# Side-chain swaps in a nanobody modelled against a DUF721 domain

The nanobody covers a largely helical surface on a DUF721 domain-containing protein from Cryptobacteroides, where small and hydrophobic residues lie among charged and polar ones.

Target sequence: MKMSKIIDRADAVQMDHLVKGFIREMQIAAGLDSQLVREAWDKASGAGAYTLGCSYRNGRLYVSISTSVQRSRLLLQKRSIMNEINRILSYDSLFTGKADGTPPVTDIIMK

Starting nanobody sequence: QVQLQESGGGLVQPGGSLRLSCAASGTTFDSYQMGWYRQAPGKERELVASITYAGITLYAESVEGRFTISRDNVKNTLYLQMNSLKPEDTAMYYCRDHDTNSWGQGTQVTVSS

The two are predicted to dock like this:
């Protein structure tokens, strides 16, 4: 058996283990990032008492607001809320979603 | 602990204006959310307006367009500008620091002719 074949097979097995470990760490980090984004929403908007649900995916923050009046008021302030969320996250040492210089939250969808 | 003291209440005619102030003292004034609440006799205390450190505001539907909340983070002071006052705005008004769940003692607002 040639040394290159042994190395290639062992590298492939080790790469599979590293990739699976990396995926698990990314899933844990994504879960923590989602929680940090939810906490930043509450701090930035002051709307925790009106928030029925909050999820974060692909740079978009989805929030469910209990009354249409408060949803409308929050929508009028959407840019300011988003800027404050991203400011809070920029100082959070546990938040990992800062990889490419783009803001972590690029849109807020209020339902 | 944050200590809160309201002022600026009084007696005013319908259509009039008042400006409430809430001075915060104690530890650093860095609360994420401050609010004004009111309680009429025999009723539950209700949120009137809230403001975050960054200036994001929410209002009760009954005061929308008439009241304006603001804060001065340098002076550690919370304000409520109350315009176009109505008899149903008559209540004891309380300042609240939401982070520490601290309340002031209240200032009375009475709107009657």
């Amino acid at each position: 058996m040639k040394m290159s074949k042994i190395i290639d097979r062992a590298d492939a097995v080790q790469m599979d283990h590293l990739v699976k470990g990396f995926i698990r760490e990314m899933q844990i980090a994504a879960g923590l990032d989602s929680q940090l984004v939810r906490e930043a929403w509450d701090k930035a908007s002051g709307a925790g008492a009106y928030t029925l649900g909050c999820s974060y995916r692909n740079g978009r923050l989805y929030v469910s607001i209990s009354t249409s009046v408060q949803r409308s008021r929050l929508l009028l302030q959407k840019r300011s809320i988003m800027n404050e969320i991203n400011r809070i996250l920029s100082y959070d040492s546990l938040f990992t979603g800062k990889a490419d210089g783009t803001p972590p939250v690029t849109d807020i969808i209020m339902k | 602990q944050v200590q809160l003291q309201e002022s600026g209440g009084g007696l005013v005619q319908p259509g009039g204006s008042l400006r409430l102030s809430c001075a915060a003292s104690g530890t650093t004034f860095d609360s994420y959310q401050m609010g004004w609440y009111r309680q009429a006799p025999g009723k539950e205390r209700e949120l009137v307006a809230s403001i975050t450190y960054a200036g994001i505001t929410l209002y009760a539907e009954s005061v929308e367009g008439r009241f304006t909340i603001s804060r001065d983070n340098v002076k550690n002071t919370l304000y409520l500008q109350m315009n176009s006052l109505k008899p149903e705005d008559t209540a004891m008004y309380y300042c609240r620091d939401h982070d520490t769940n601290s309340w002031g003692q209240g200032t009375q607002v009475t709107v009657s002719s």

All structures, and the effect of every swap, are inferred from computation rather than measured. Numbering is sequential along each chain, not by an antibody scheme. Each design is compared with the baseline, the best design up to that point.

## Ile56 to Tyr

In silico, swapping the binder's Ile56 to Tyr should sharply lower affinity for the target. This CDR2 isoleucine rests against target Ser45, Gln77, Ser80 and Ile81, whereas the tyrosine design cannot be placed reliably. The long aromatic side chain is probably too bulky for the site, and Ile56 stays.

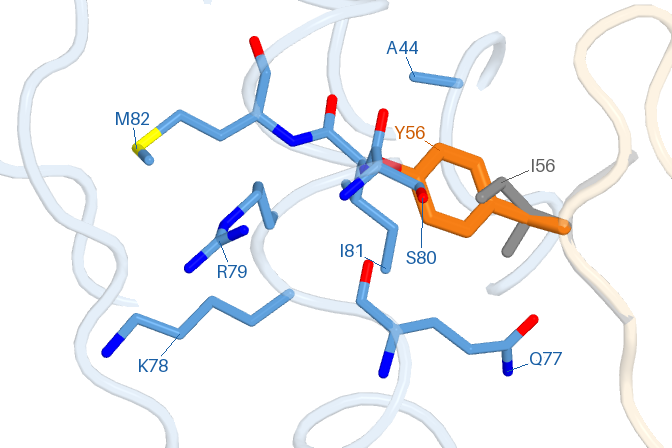
Ile56 to Tyr, overlaid on the baseline pose near target Gln77, Ser80 and Ile81, with the old side chain gray, the new one orange and target residues blue. The close-ups each come from a single predicted structure, whose polar contacts are dashed; the description keeps to bonds found in a majority of the models.

## Tyr59 to Trp

Tyr59 to Trp, in CDR2, appears to improve predicted binding. Like tyrosine, tryptophan lies against target Arg73 and hydrogen-bonds through its backbone to Gln70, but it adds a backbone hydrogen bond to Arg73. Binder Leu58 also reaches target Gln70, while framework Leu47 leaves target Tyr50. The broader ring may seat this segment better against the arginine, and Trp59 enters the baseline.

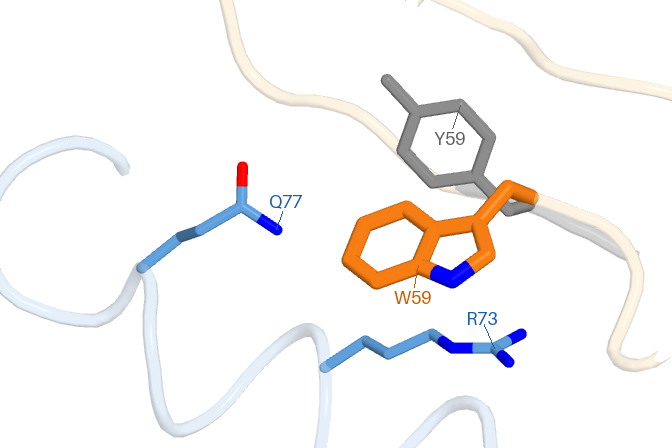
Tyr59 to Trp, with target Arg73 and Gln77.

## Ile56 to Val

In terms of predicted binding, Ile56 to Val is an improvement over the baseline. Valine keeps the contacts with target Ser45, Gln77 and Ile81 and gives up Ser80. One carbon smaller but still branched and hydrophobic, it may fit a tight space more comfortably. Val56 is carried forward.

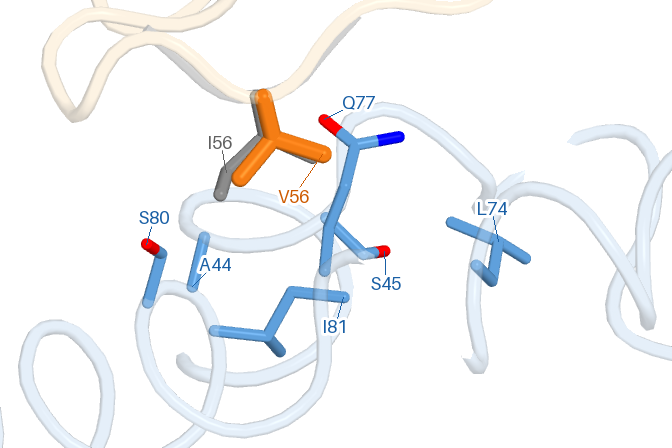
Ile56 to Val, with target Ser45, Gln77, Ser80 and Ile81.

## Gln33 to Val

In silico, Gln33 to Val in CDR1 should raise affinity. Glutamine touches target Gly46 and hydrogen-bonds to its backbone. Valine loses that bond but lies against both Gly46 and Lys43, so a compact nonpolar group seems to serve better here than a flexible polar one. The baseline now carries Val33, Val56 and Trp59.

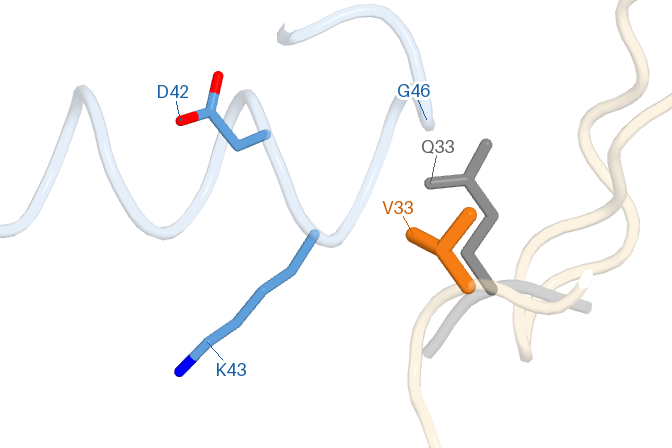
Gln33 to Val, with target Asp42, Lys43 and Gly46.

## Val56 to Phe

Val56 to Phe appears to impair modelled binding. Phenylalanine still meets target Gln77 and Ile81, but not Ser45. Nearby, binder Thr52 loses target Ala44, Ala54 loses Glu84, and Thr57 loses its backbone hydrogen bond to Gln77. New contacts, from binder Leu47 to target Tyr50 and from binder Ser50 to the Gly46 backbone, do not compensate. The ring probably displaces CDR2, so valine remains.

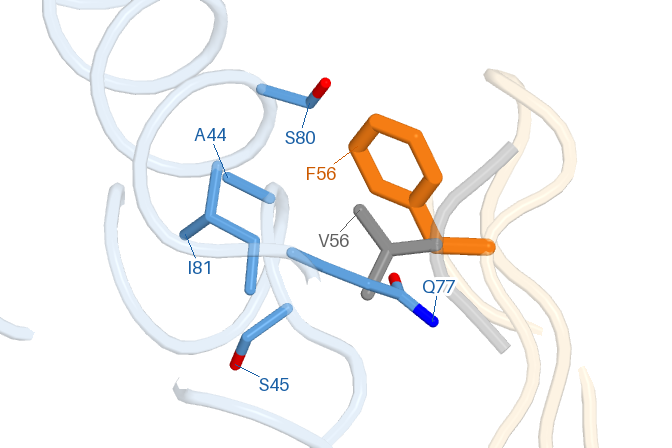
Val56 to Phe, with target Ser45, Gln77 and Ile81.

## Tyr32 to Val

For predicted binding, Tyr32 to Val is a large step backward. In the baseline, this CDR1 ring leans on target Lys43 and Ile88. Valine, apparently too short to reach them, makes no lasting contact with the target. Binder Leu47 regains target Tyr50, but the swap is discarded.

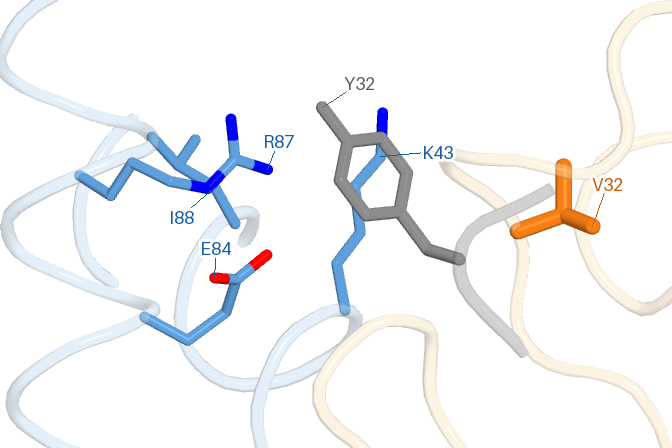
Tyr32 to Val, with target Lys43, Glu84, Arg87 and Ile88.

## Ala54 to Tyr

In silico, Ala54 to Tyr in CDR2 should greatly lower affinity. Alanine sits against target Glu84, and tyrosine touches both Glu84 and Arg87. The contacts alone do not explain the loss, although a large ring may be awkward beside these charged residues. Ala54 is kept.

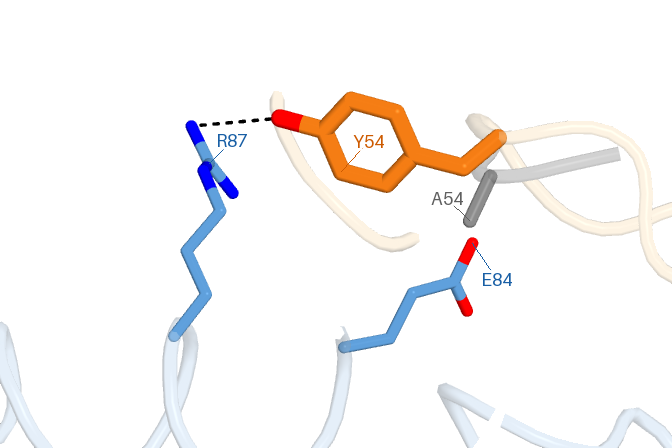
Ala54 to Tyr, with target Glu84 and Arg87.

## Gly55 to Ser

Gly55 to Ser appears to have little effect on predicted binding. Either residue at this CDR2 position only grazes target Gln77, which presumably leaves the added hydroxyl with little to do. The baseline keeps glycine.

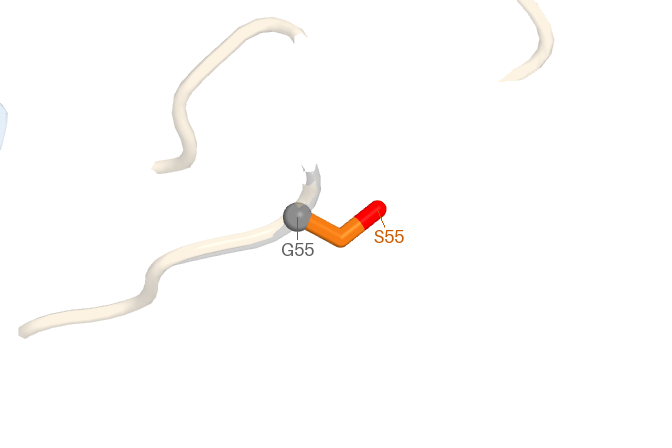
Gly55 to Ser, with no target residue near enough to be drawn.

## Tyr32 to Trp

In terms of computed binding, Tyr32 to Trp is neither a clear gain nor a clear loss. Tryptophan covers target Lys43 and Ile88 as tyrosine does, although binder Val33 slips off Lys43. The site seems to accept a larger ring without rewarding it, and tyrosine is retained.

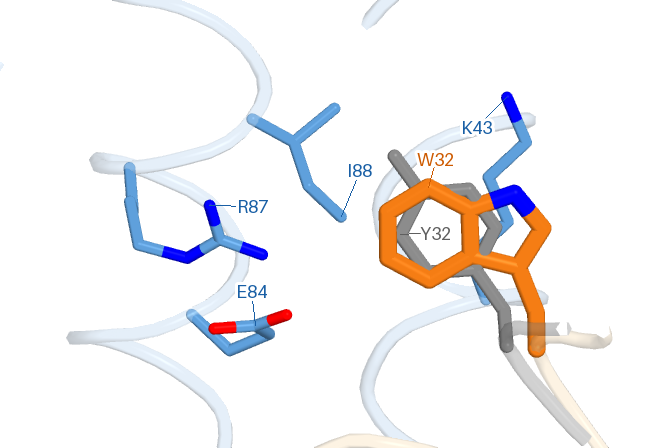
Tyr32 to Trp, with target Lys43, Glu84, Arg87 and Ile88.

## Val56 to Pro

In silico, Val56 to Pro should lower affinity substantially. Valine's fit against target Ser45, Gln77 and Ile81 gives way to an uncertain binding position. Proline is similar in size, but it restricts the backbone and lacks an amide hydrogen, so it may distort CDR2. The baseline is unchanged.

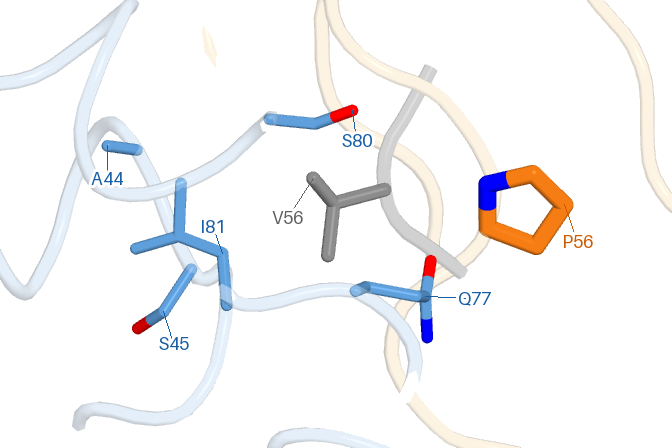
Val56 to Pro, overlaid on the baseline pose near target Ser45, Gln77 and Ile81.

## Leu58 to Trp

Leu58 to Trp appears to impair predicted binding severely. This CDR2 leucine nestles among target Ala47, Tyr50, Gln70 and Leu74, a mostly hydrophobic patch. With tryptophan, no dependable arrangement of the complex emerges, plausibly because the rigid double ring does not fit. Leucine stays.

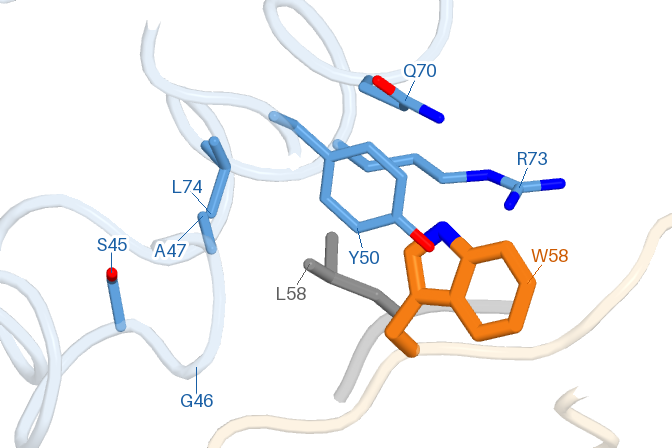
Leu58 to Trp, with target Ala47, Tyr50, Gln70 and Leu74.

## Gly55 to Asp

In modelled binding, Gly55 to Asp is roughly level with the baseline. Aspartate, like glycine, merely brushes target Gln77, while binder Val56 picks up target Ser80. The position seems peripheral enough to tolerate a negative charge, but the swap is not adopted.

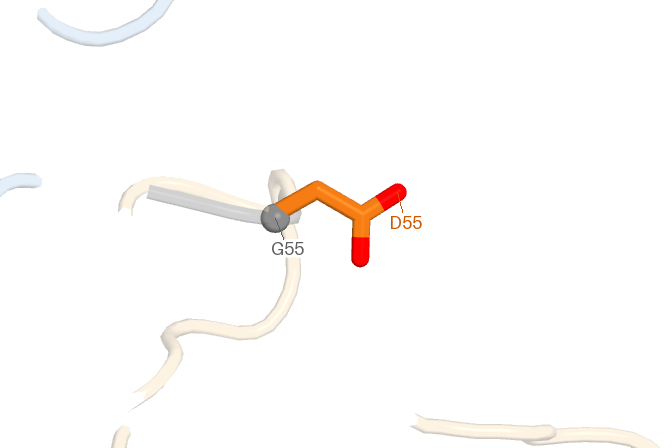
Gly55 to Asp, with no target residue within drawing range.

## Tyr32 to Arg

In silico, Tyr32 to Arg should lower affinity. Arginine keeps the contact with target Lys43 and forms a salt bridge with Glu84, but it loses Ile88 and brings its positive charge close to Arg87. Repulsion and lost hydrophobic contact probably outweigh the salt bridge, and Tyr32 remains.

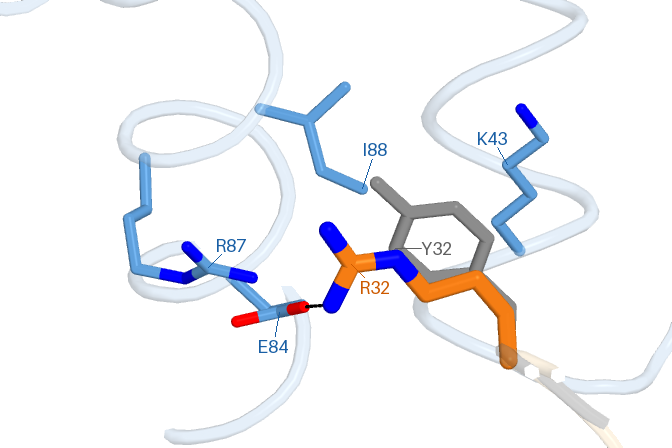
Tyr32 to Arg, with target Lys43, Glu84, Arg87 and Ile88.

## Leu58 to His

Leu58 to His appears to weaken predicted binding greatly. Leucine holds target Ala47, Tyr50, Gln70 and Leu74, whereas the histidine design has no well-defined placement. Histidine is much smaller than tryptophan, so a flat shape or polarity may matter here as well as bulk. The swap is dropped.

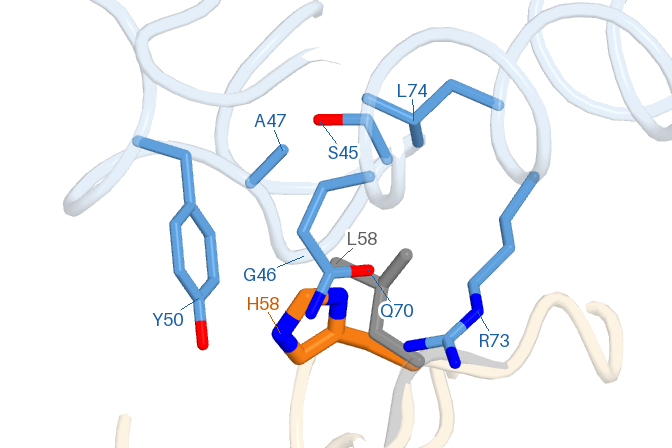
Leu58 to His, overlaid on the baseline pose near target Ala47, Tyr50, Gln70 and Leu74.

## Ala54 to Pro

In terms of predicted binding, Ala54 to Pro is a major setback. Alanine rests on target Glu84, but the position of the proline design on the target is unresolved. Proline may impose a backbone shape that the CDR2 turn cannot accommodate, and alanine is retained.

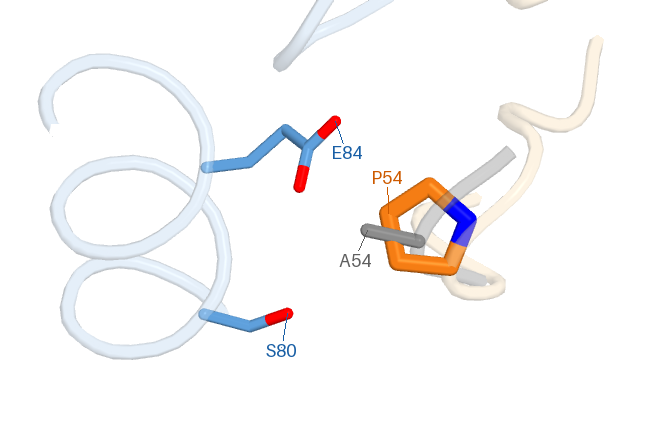
Ala54 to Pro, with target Ser80 and Glu84.

## Tyr32 to Phe

In silico, Tyr32 to Phe should leave affinity about the same. Phenylalanine preserves the contacts with target Lys43 and Ile88, suggesting that the ring does the work and the hydroxyl is dispensable. The baseline keeps tyrosine.

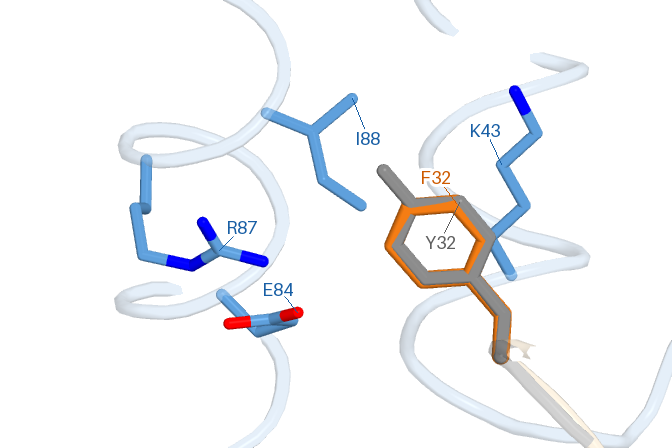
Tyr32 to Phe, with target Lys43, Glu84, Arg87 and Ile88.

## Leu58 to Tyr

Leu58 to Tyr appears to do great harm to modelled binding. In place of leucine's contacts with target Ala47, Tyr50, Gln70 and Leu74, there is again no trustworthy pose. Together with tryptophan and histidine, this suggests that the patch suits a branched aliphatic group better than a ring. Leu58 stays.

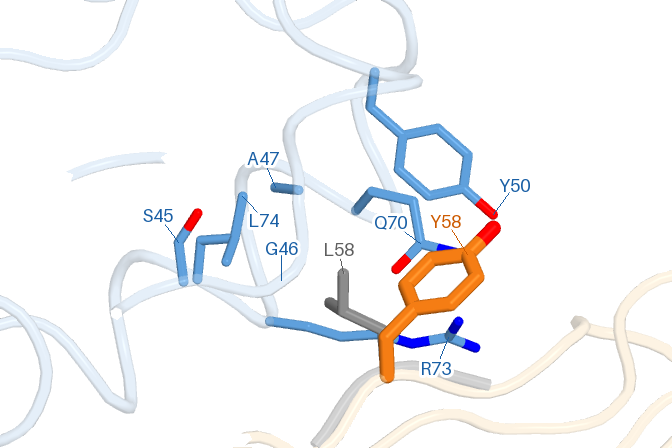
Leu58 to Tyr, overlaid on the baseline pose near target Ala47, Tyr50, Gln70 and Leu74.

## Tyr32 to Ala

For predicted binding, Tyr32 to Ala is a step backward, and it is not adopted. Alanine gives up target Lys43 and Ile88 and finds no stable replacement, consistent with a need for a ring that spans them. The contacts do not explain why this loss is milder than with valine.

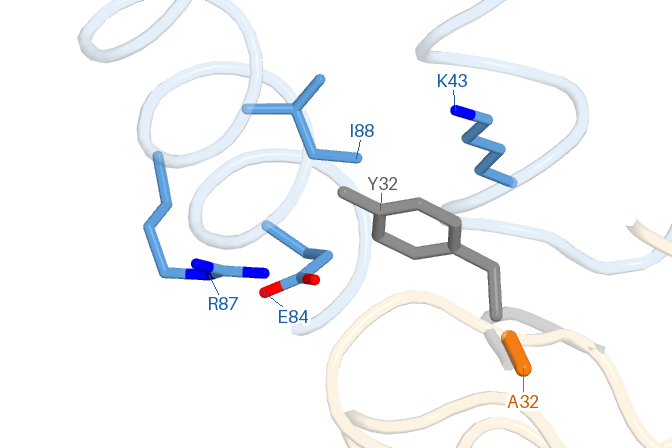
Tyr32 to Ala, with target Lys43, Glu84, Arg87 and Ile88.

## The final design and the target's preferences

The best design combines Gln33 to Val, Ile56 to Val and Tyr59 to Trp. It is predicted to bind far better than the starting nanobody, with a confidently modelled interface.

Final nanobody sequence: QVQLQESGGGLVQPGGSLRLSCAASGTTFDSYVMGWYRQAPGKERELVASITYAGVTLWAESVEGRFTISRDNVKNTLYLQMNSLKPEDTAMYYCRDHDTNSWGQGTQVTVSS

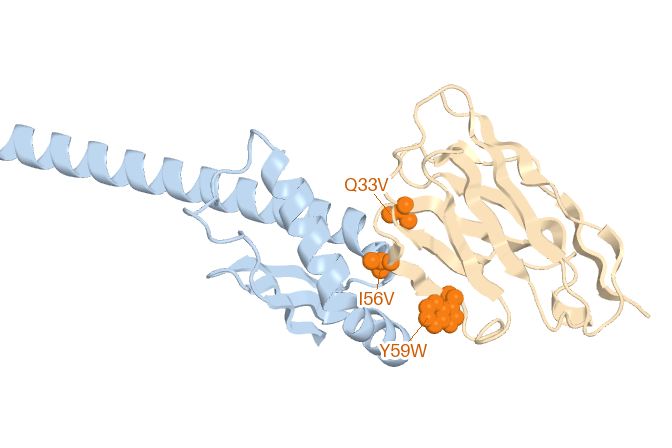
The final complex, with the target pale blue, the binder pale orange and the side chains that differ from the start as orange spheres.

The predictions favor an interface carried mainly by CDR2. Binder position 56 does best with compact valine against target Ser45, Gln77 and Ile81, and position 58 with leucine among Ala47, Tyr50, Gln70 and Leu74. Position 59 prefers tryptophan to tyrosine beside target Arg73, position 54 suits a small alanine beside Glu84, and position 55 tolerates serine or aspartate. Binder Thr52, Thr57 and framework Glu64, the last in a salt bridge with target Arg73, also make contact but are untested.

In CDR1, the predictions favor tyrosine, phenylalanine or tryptophan at position 32 to span target Lys43 and Ile88, and valine over glutamine at position 33, against Lys43 and Gly46. They argue against aromatic rings at binder positions 54, 56 and 58, proline at 54 and 56, and short or positively charged side chains at 32.